Researcher: The target is a putative ovule protein: MEKDVQEGFDITYAKHKGQYALRKLYHESPRLLCVLYTSPSCGPCRTLKPILSKVIDEFDQHVHFVEIDITEDPEIAEAAEIMGTPCVQFFKNKEMLRTISGVKMKREYRELIGANK

The starting nanobody, numbered sequentially along its chain, is: DVQLVESGGGLVQAGGSLRVSCAASGRTFILKTVGWFRQAPGKEREFVAAINWISGSTYYADSVKGRFTISRDSAKNTVYLQMNSLKPEDTAVYYCAADDSDFGKHPKLLILADYWGQGTQVTVSS

Computed backbone of the complex, before any changes:
Amino acid sequence: MEKDVQEGFDITYAKHKGQYALRKLYHESPRLLCVLYTSPSCGPCRTLKPILSKVIDEFDQHVHFVEIDITEDPEIAEAAEIMGTPCVQFFKNKEMLRTISGVKMKREYRELIGANK
Amino acid sequence: DVQLVESGGGLVQAGGSLRVSCAASGRTFILKTVGWFRQAPGKEREFVAAINWISGSTYYADSVKGRFTISRDSAKNTVYLQMNSLKPEDTAVYYCAADDSDFGKHPKLLILADYWGQGTQVTVSS
Repeated sequence: MEKDVQEGFDITYAKHKGQYALRKLYHESPRLLCVLYTSPSCGPCRTLKPILSKVIDEFDQHVHFVEIDITEDPEIAEAAEIMGTPCVQFFKNKEMLRTISGVKMKREYRELIGANK
Repeated sequence: DVQLVESGGGLVQAGGSLRVSCAASGRTFILKTVGWFRQAPGKEREFVAAINWISGSTYYADSVKGRFTISRDSAKNTVYLQMNSLKPEDTAVYYCAADDSDFGKHPKLLILADYWGQGTQVTVSS
């Protein structure tokens, strides 16, 4: 009997990392899905990640969040047509709602998330 | 729950034509997008073409526009990729992918698909 090799995945958690979680959440999540694309060399990503993480917390489990490192998952980054990092994409019900490149003000993320949760 | 089987790959000379097929079985009524990716040795998979099952809209990578045609036979639950004017750079394993999502203007997102075939080799000799 084989077990699922992604033992850490639990859809009830709001925050996730990596391609496996992205695929599961895209297909199975009933929540707004926020995807953050980063890379190890991205200075602005260090600024955006904690800001966005705190905004996600404000919505009390109503939003799924996943971080994708574009150097670990280059096929995903290419498919999303990522021109640079940071980049944030929003999905709901398997539809891509919005792509935001670069770092925006915290209230812009809060307003977008609040309108689509 | 959905199985995809590719066929029709082979060896062809540059300038020639080849048609590959993707036969879907199982719960095929859920599918909204079916398409093709390809992977050459040492390279990442790249999008080739997709067809929206509901609207009939087709999408192509720039590198194959005008040479490749994707089509569907709904009675057979089969998607075809007709490849004309083949070039050595078209040499790759061609993978069928299918999903219950409509990707709209973003067909490359089919890379997120739940269902994948095992691939069929296409080799174009000069």

Modeller: Every structure and outcome here is computed rather than measured.

Researcher: Would p.Leu109Ala + p.Ile111Tyr give me a better predicted binder than the starting design?

Modeller: No, a worse one, so both replacements are dropped. In the binder's CDR3 loop, Leu109 rests on target Ala80 and Phe91, while Ile111 touches target Ala79 and hydrogen-bonds through its backbone to target Arg23. The variant has no reliable pose. Alanine may leave a gap or tyrosine may crowd the site, but this step cannot separate them.

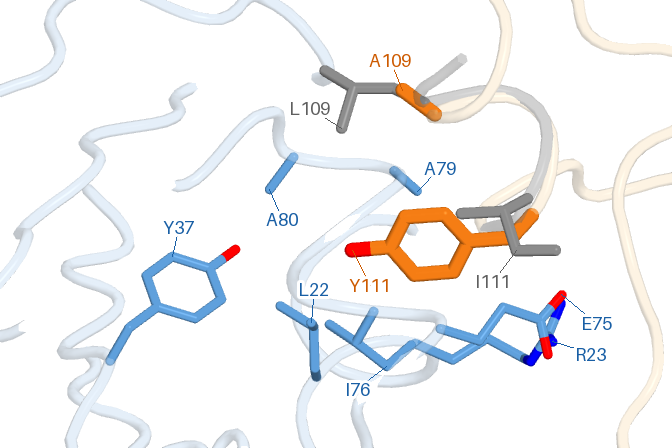
Binder p.Leu109Ala + p.Ile111Tyr near target Arg23, Ala79 and Ala80, with old side chains gray, new ones orange and target residues blue. Dashes in these pictures mark polar contacts in a single prediction; a bond that most other predictions lack is treated as absent in the text.

Researcher: Would you expect p.Asp114Gln to help the binder engage the target?

Modeller: Yes, it should help greatly, and this becomes the working design. Asp114, in CDR3, lies against target His27 and hydrogen-bonds to it, whereas glutamine only grazes it. Shedding a negative charge may matter, but the contacts don't explain the gain.

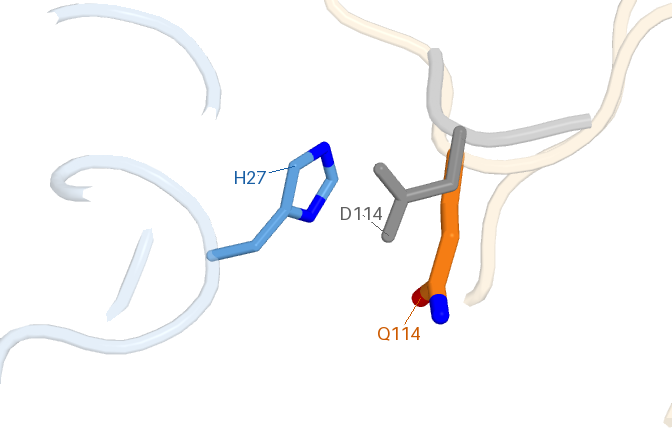
Binder p.Asp114Gln beside target His27.

Researcher: Is predicted binding worse after p.Ala113Ile than in the working design?

Modeller: Yes, far worse, so alanine stays. This CDR3 residue just brushes target Arg23 and His27, and with isoleucine no dependable pose emerges. A bulky, branched side chain probably crowds the target helix or distorts the binder's loop.

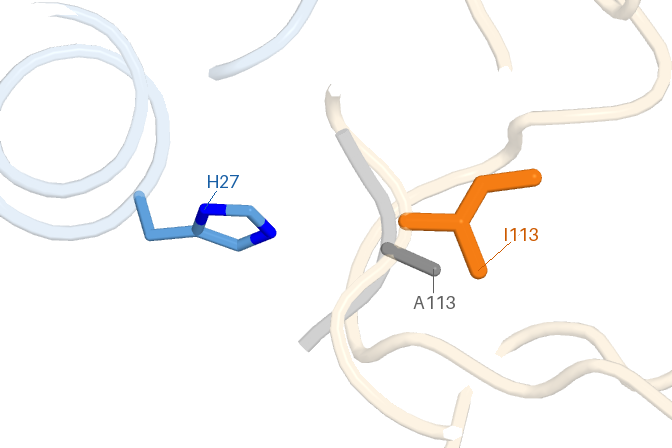
Binder p.Ala113Ile beside target His27.

Researcher: Up, down or flat: where does p.Ser101Ala + p.Phe103Val send predicted binding?

Modeller: Up, and both CDR3 replacements join the working design. Ala101 stays against target Lys94 without serine's hydrogen bond to it. Valine, like the phenylalanine before it, only skims target Tyr26. Binder Asp99 also trades its salt bridge with target Lys94 for a hydrogen bond to target His27. Neither the hydroxyl nor the ring seems necessary, though neither replacement can take the credit alone.

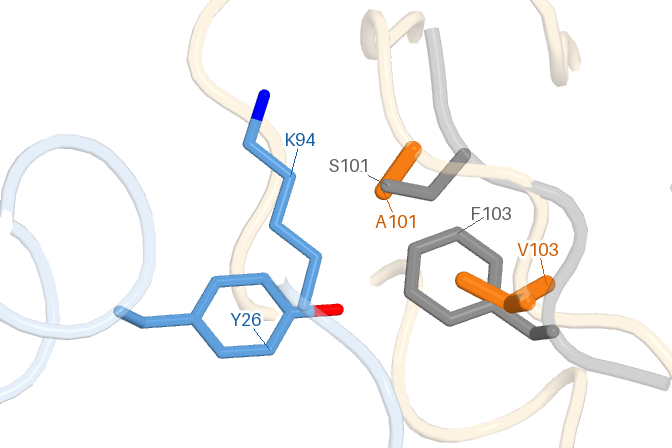
Binder p.Ser101Ala + p.Phe103Val near target Tyr26 and Lys94.

Researcher: Does p.Thr33Ser + p.Gln114Arg improve predicted binding?

Modeller: Yes, and both are carried forward. Binder position 33, in CDR1, makes no lasting target contact either way. Arg114 leans on target His27, as glutamine does in the preceding design, despite bringing its positive charge near target Lys94. Binder Asp99 swings back from His27 to its salt bridge with Lys94, binder Lys108 gains one with target Glu81, and binder Leu112 reaches target Arg23. The benefit may come from this wider settling, which I can't assign to either replacement.

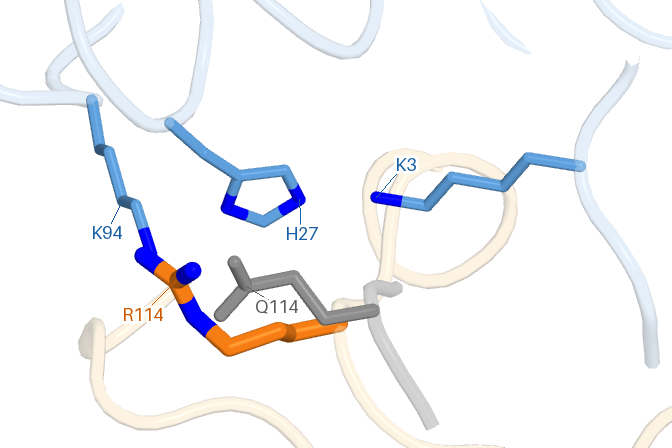
Binder p.Gln114Arg with target Lys3, His27 and Lys94.

Researcher: How should p.Lys108Arg + p.Leu112Gln rank against the working design?

Modeller: Far below it in predicted binding, so neither is kept. Lys108, in CDR3, forms salt bridges with target Glu78 and Glu81. Leu112 nestles against target Leu22, Arg23 and Tyr26, with a backbone hydrogen bond to target His27. No trustworthy pose remains. Arginine preserves the charge, so I suspect polar glutamine in a hydrophobic site, though arginine's different shape could also matter.

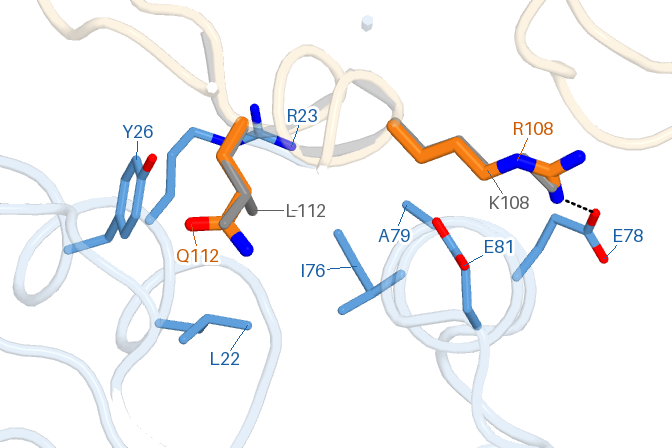
Binder p.Lys108Arg + p.Leu112Gln near target Leu22, Tyr26, Glu78 and Glu81.

Researcher: Would ordering p.Leu109Ser give me a better binder than I have now?

Modeller: No, the prediction is a worse binder, and leucine stays. Leu109 now covers Phe91 and Met96 on the target's strands. Serine makes only glancing contact with target Tyr26 and Phe91, and binder Lys108 loses its salt bridge to target Glu81. A small polar side chain probably leaves this greasy patch poorly covered.

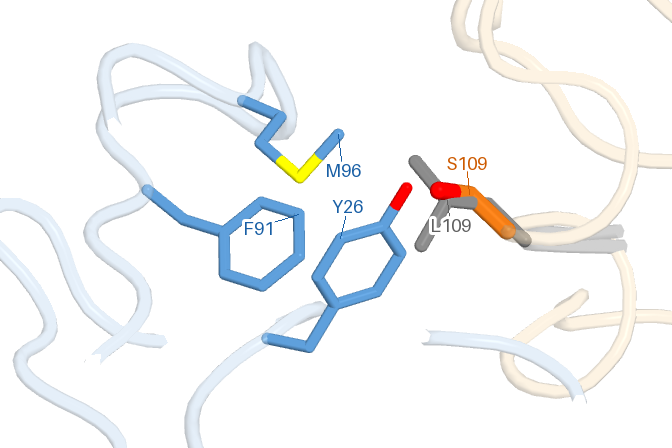
Binder p.Leu109Ser with target Tyr26, Phe91 and Met96.

Researcher: Would you expect p.Asp99Ser to help engagement?

Modeller: No, it should hinder it, so aspartate stays. This CDR3 residue forms a salt bridge with target Lys94, while serine holds no steady contact. Binder Lys108 also lets go of target Glu81, and binder Leu109 of target Met96. The charge pair appears to help seat the rest of the loop.

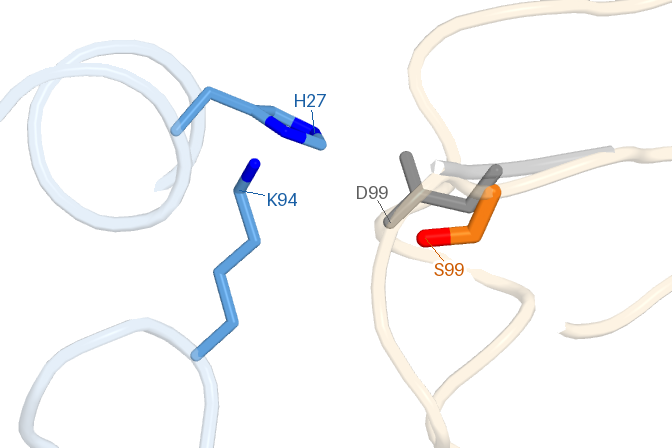
Binder p.Asp99Ser near target His27 and Lys94.

Researcher: Is the binder predicted to be worse after p.Lys108Ile + p.Leu109Tyr?

Modeller: Yes, much worse, and the pair is discarded. Ile108 gives up the salt bridges to target Glu78 and Glu81, instead touching target Ala79, Ala80 and Phe91, with a backbone hydrogen bond to Ala79. Tyr109 leaves Phe91, lies on target Glu95 and Met96, and hydrogen-bonds to the Met96 backbone. In the binder's framework, Arg45 loses its backbone hydrogen bond to target Glu75, and Glu46 comes near the like-charged target Glu78. The new contacts apparently cannot make up for lost charge pairing and a shifted fit.

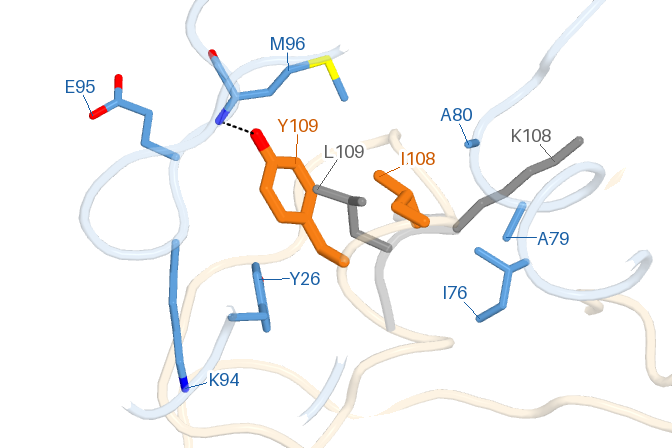
Binder p.Lys108Ile + p.Leu109Tyr near target Ala79, Ala80, Glu95 and Met96.

Researcher: Does p.Ile111Leu + p.Leu112Phe move predicted binding up, down or leave it flat?

Modeller: Down, so the working design stands. Both positions keep their backbone hydrogen bonds and gain contact with target Ile76, but Phe112 no longer rests on target Arg23. Binder Arg45 loses its packing and backbone hydrogen bond with target Glu75, and binder Lys108 its salt bridge with target Glu81. The larger ring may push neighbouring contacts out of place.

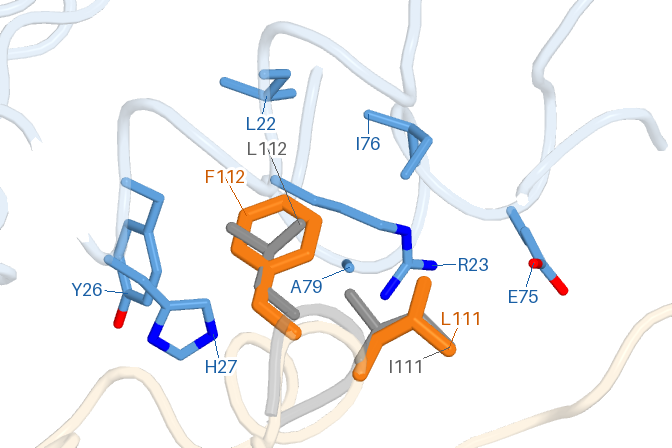
Binder p.Ile111Leu + p.Leu112Phe near target Leu22, Arg23, Tyr26 and Ile76.

Researcher: Does p.Ala101Gly + p.Ile111Leu improve predicted binding?

Modeller: No, it's roughly neutral, and neither is adopted. Glycine loosens the contact with target Lys94, while Leu111 keeps isoleucine's contacts and adds target Ile76. Binder Arg114 gains a hydrogen bond to the backbone of target His27, but several contacts fade, including binder Lys108 with target Glu81, so that salt bridge seems dispensable. Leucine looks tolerable at 111, which points toward Phe112 as the previous step's problem.

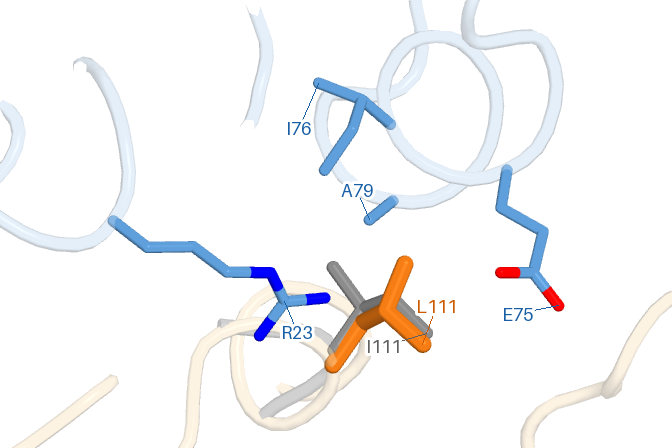
Binder p.Ile111Leu with target Arg23, Glu75, Ile76 and Ala79.

Researcher: Where should p.Asp99Glu + p.Leu112Thr rank against the working design?

Modeller: Far below it in the predictions, so both are dropped. With no credible pose, the new contacts are unknown. Glutamate keeps the charge that pairs with target Lys94 but changes its reach. Threonine is shorter and more polar than leucine, and probably covers target Leu22 and Tyr26 poorly. Either could contribute.

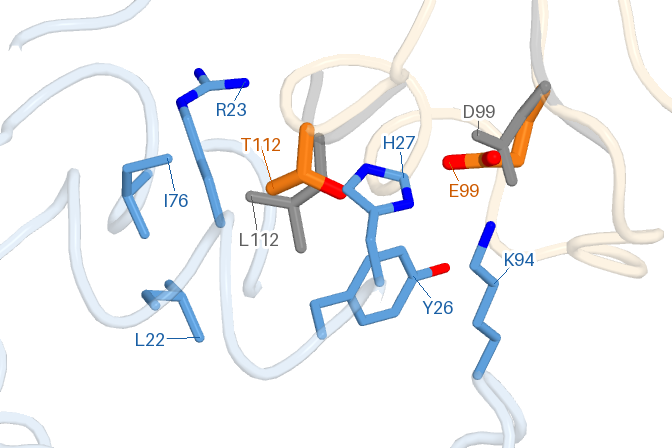
Binder p.Asp99Glu + p.Leu112Thr, overlaid on the earlier design's pose, near target Leu22, Tyr26 and Lys94.

Researcher: Would p.Ala101Ser + p.Val103Phe give me a better binder?

Modeller: No, a worse one is predicted, so alanine and valine stay. Restoring the original residues lets Ser101 hydrogen-bond to target Tyr26 and Phe103 lie against it. However, binder Arg45 and Ile111 both lose contacts with target Glu75. A closer grip on Tyr26 may come at the expense of the interface's other side.

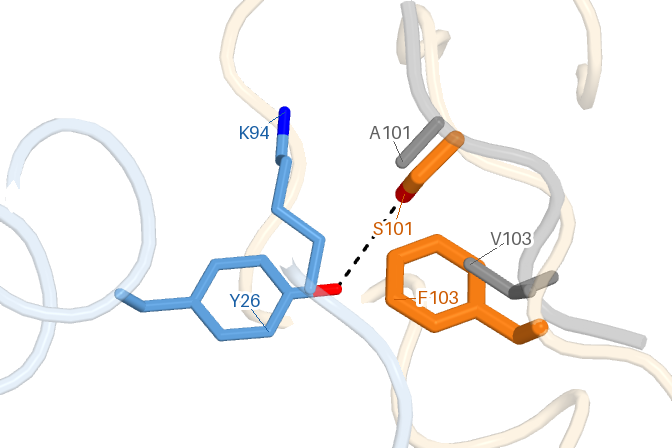
Binder p.Ala101Ser + p.Val103Phe near target Tyr26 and Lys94.

Researcher: Should I expect p.Leu112Gly + p.Arg114Thr to help engagement?

Modeller: No, it should hinder it severely, and neither is kept. The variant finds no convincing pose. Glycine removes the side chain that sits on target Leu22, Arg23 and Tyr26 and makes the loop more flexible, while threonine offers less reach along target His27. This fits a need for Leu112, although that position never changes alone.

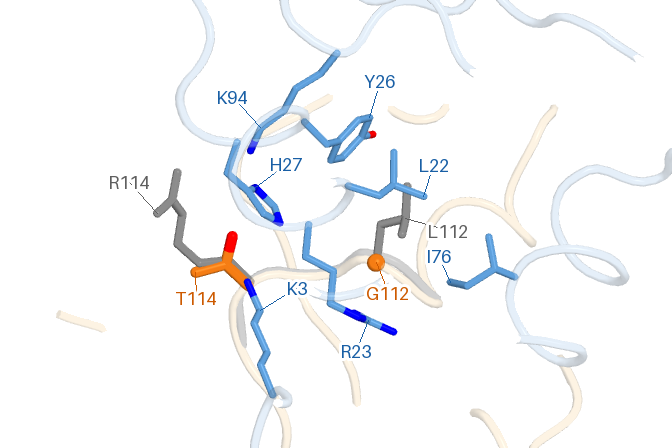
Binder p.Leu112Gly + p.Arg114Thr, overlaid on the earlier design's pose, near target Leu22, Tyr26 and His27.

Researcher: Is predicted binding worse after p.Ile111Thr + p.Arg114Ser?

Modeller: Yes, far worse, so the working design is unchanged. Thr111 keeps isoleucine's contacts with target Arg23, Glu75 and Ala79, and Ser114 swaps packing on target His27 for a hydrogen bond. Elsewhere, binder Glu44 and Arg45 lose contacts with Glu75, and binder Lys108 with target Glu81. Smaller polar side chains may support the loop less well, though the contacts hardly explain so large a drop.

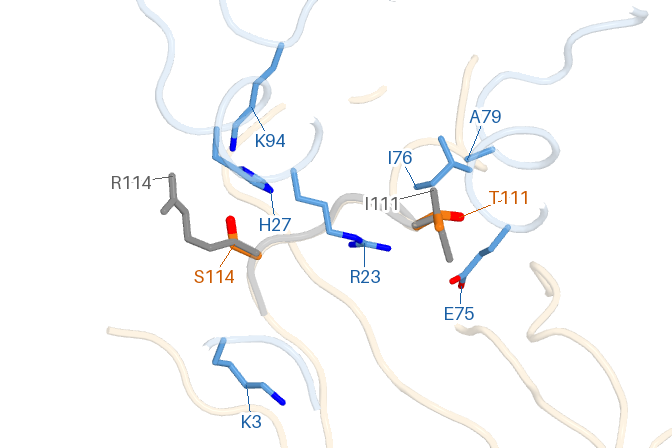
Binder p.Ile111Thr + p.Arg114Ser near target Arg23, His27, Glu75 and Ala79.

Researcher: Up, down or flat for predicted binding with p.Asp100Trp + p.Ala101Pro?

Modeller: Down, and both are set aside. Asp100, in CDR3, forms a salt bridge with target Lys94, whereas tryptophan simply lies against target Asn93 and Lys94. Proline keeps alanine's contact with Lys94 but constrains the backbone. Bulk seems a poor substitute for charge here, though proline may share the blame.

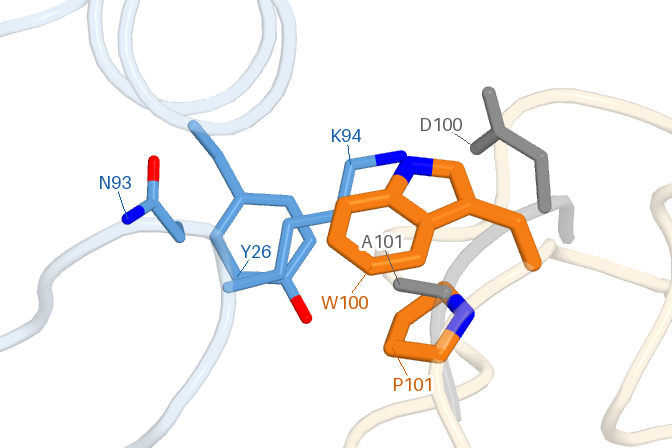
Binder p.Asp100Trp + p.Ala101Pro with target Tyr26, Asn93 and Lys94.

Researcher: Does p.Ala101Val + p.Ala113Ile improve predicted binding?

Modeller: No, it makes it far worse, and both alanines stay. They sit by target Lys94 and by target Arg23 and His27 respectively, and the variant has no reliable pose. Ile113 alone has the same effect in an earlier step, so it may be enough to explain this, leaving valine's effect unknown.

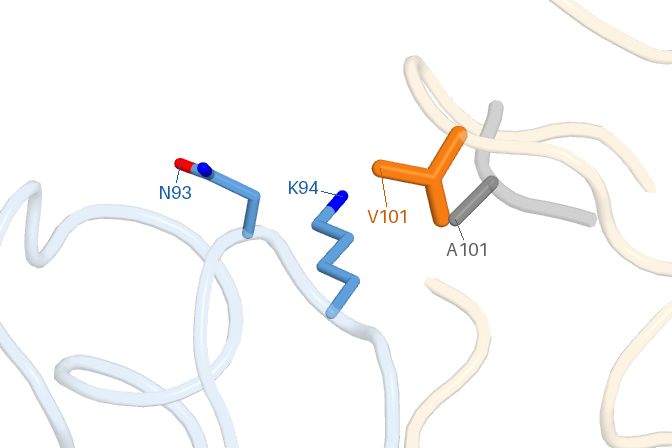
Binder p.Ala101Val near target Asn93 and Lys94.

Researcher: Which design comes out best overall?

Modeller: The one carrying p.Thr33Ser + p.Ser101Ala + p.Phe103Val + p.Asp114Arg. It is predicted to bind far better than the starting design, with a confidently modelled interface: DVQLVESGGGLVQAGGSLRVSCAASGRTFILKSVGWFRQAPGKEREFVAAINWISGSTYYADSVKGRFTISRDSAKNTVYLQMNSLKPEDTAVYYCAADDADVGKHPKLLILARYWGQGTQVTVSS

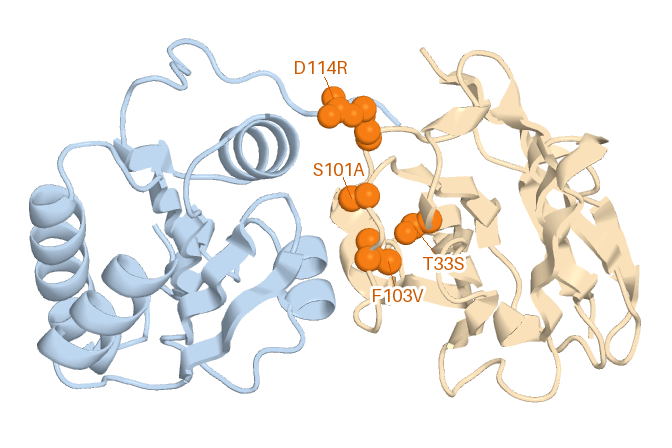
The whole final complex, with the target pale blue, the binder pale orange and side chains that differ from the start as orange spheres.

Researcher: What does this target want from a binder?

Modeller: The predictions favor a CDR3 with aliphatic side chains flanked by matched charges. That means leucine at binder 109 over target Phe91 and Met96, isoleucine or perhaps leucine at 111 by target Glu75 and Ala79, and leucine at 112 against target Leu22, Arg23 and Tyr26. They favor aspartates at binder 99 and 100 for target Lys94, and lysine at 108 for target Glu78 and Glu81. Binder His106 on target Met96, and framework Glu44 and Arg45 by target Glu75, complete the modelled interface but are never varied.

They also favor alanine at binder 101 together with valine at 103, alanine at 113, and glutamine or arginine rather than aspartate beside target His27 at 114. They disfavor bulk at 113, removing the paired charges, and small, polar or aromatic residues at 109, 111 and 112, although much of that evidence comes from joint replacements. An added hydrogen bond or contact is no guarantee of better predicted binding, especially when the rest of the interface loosens.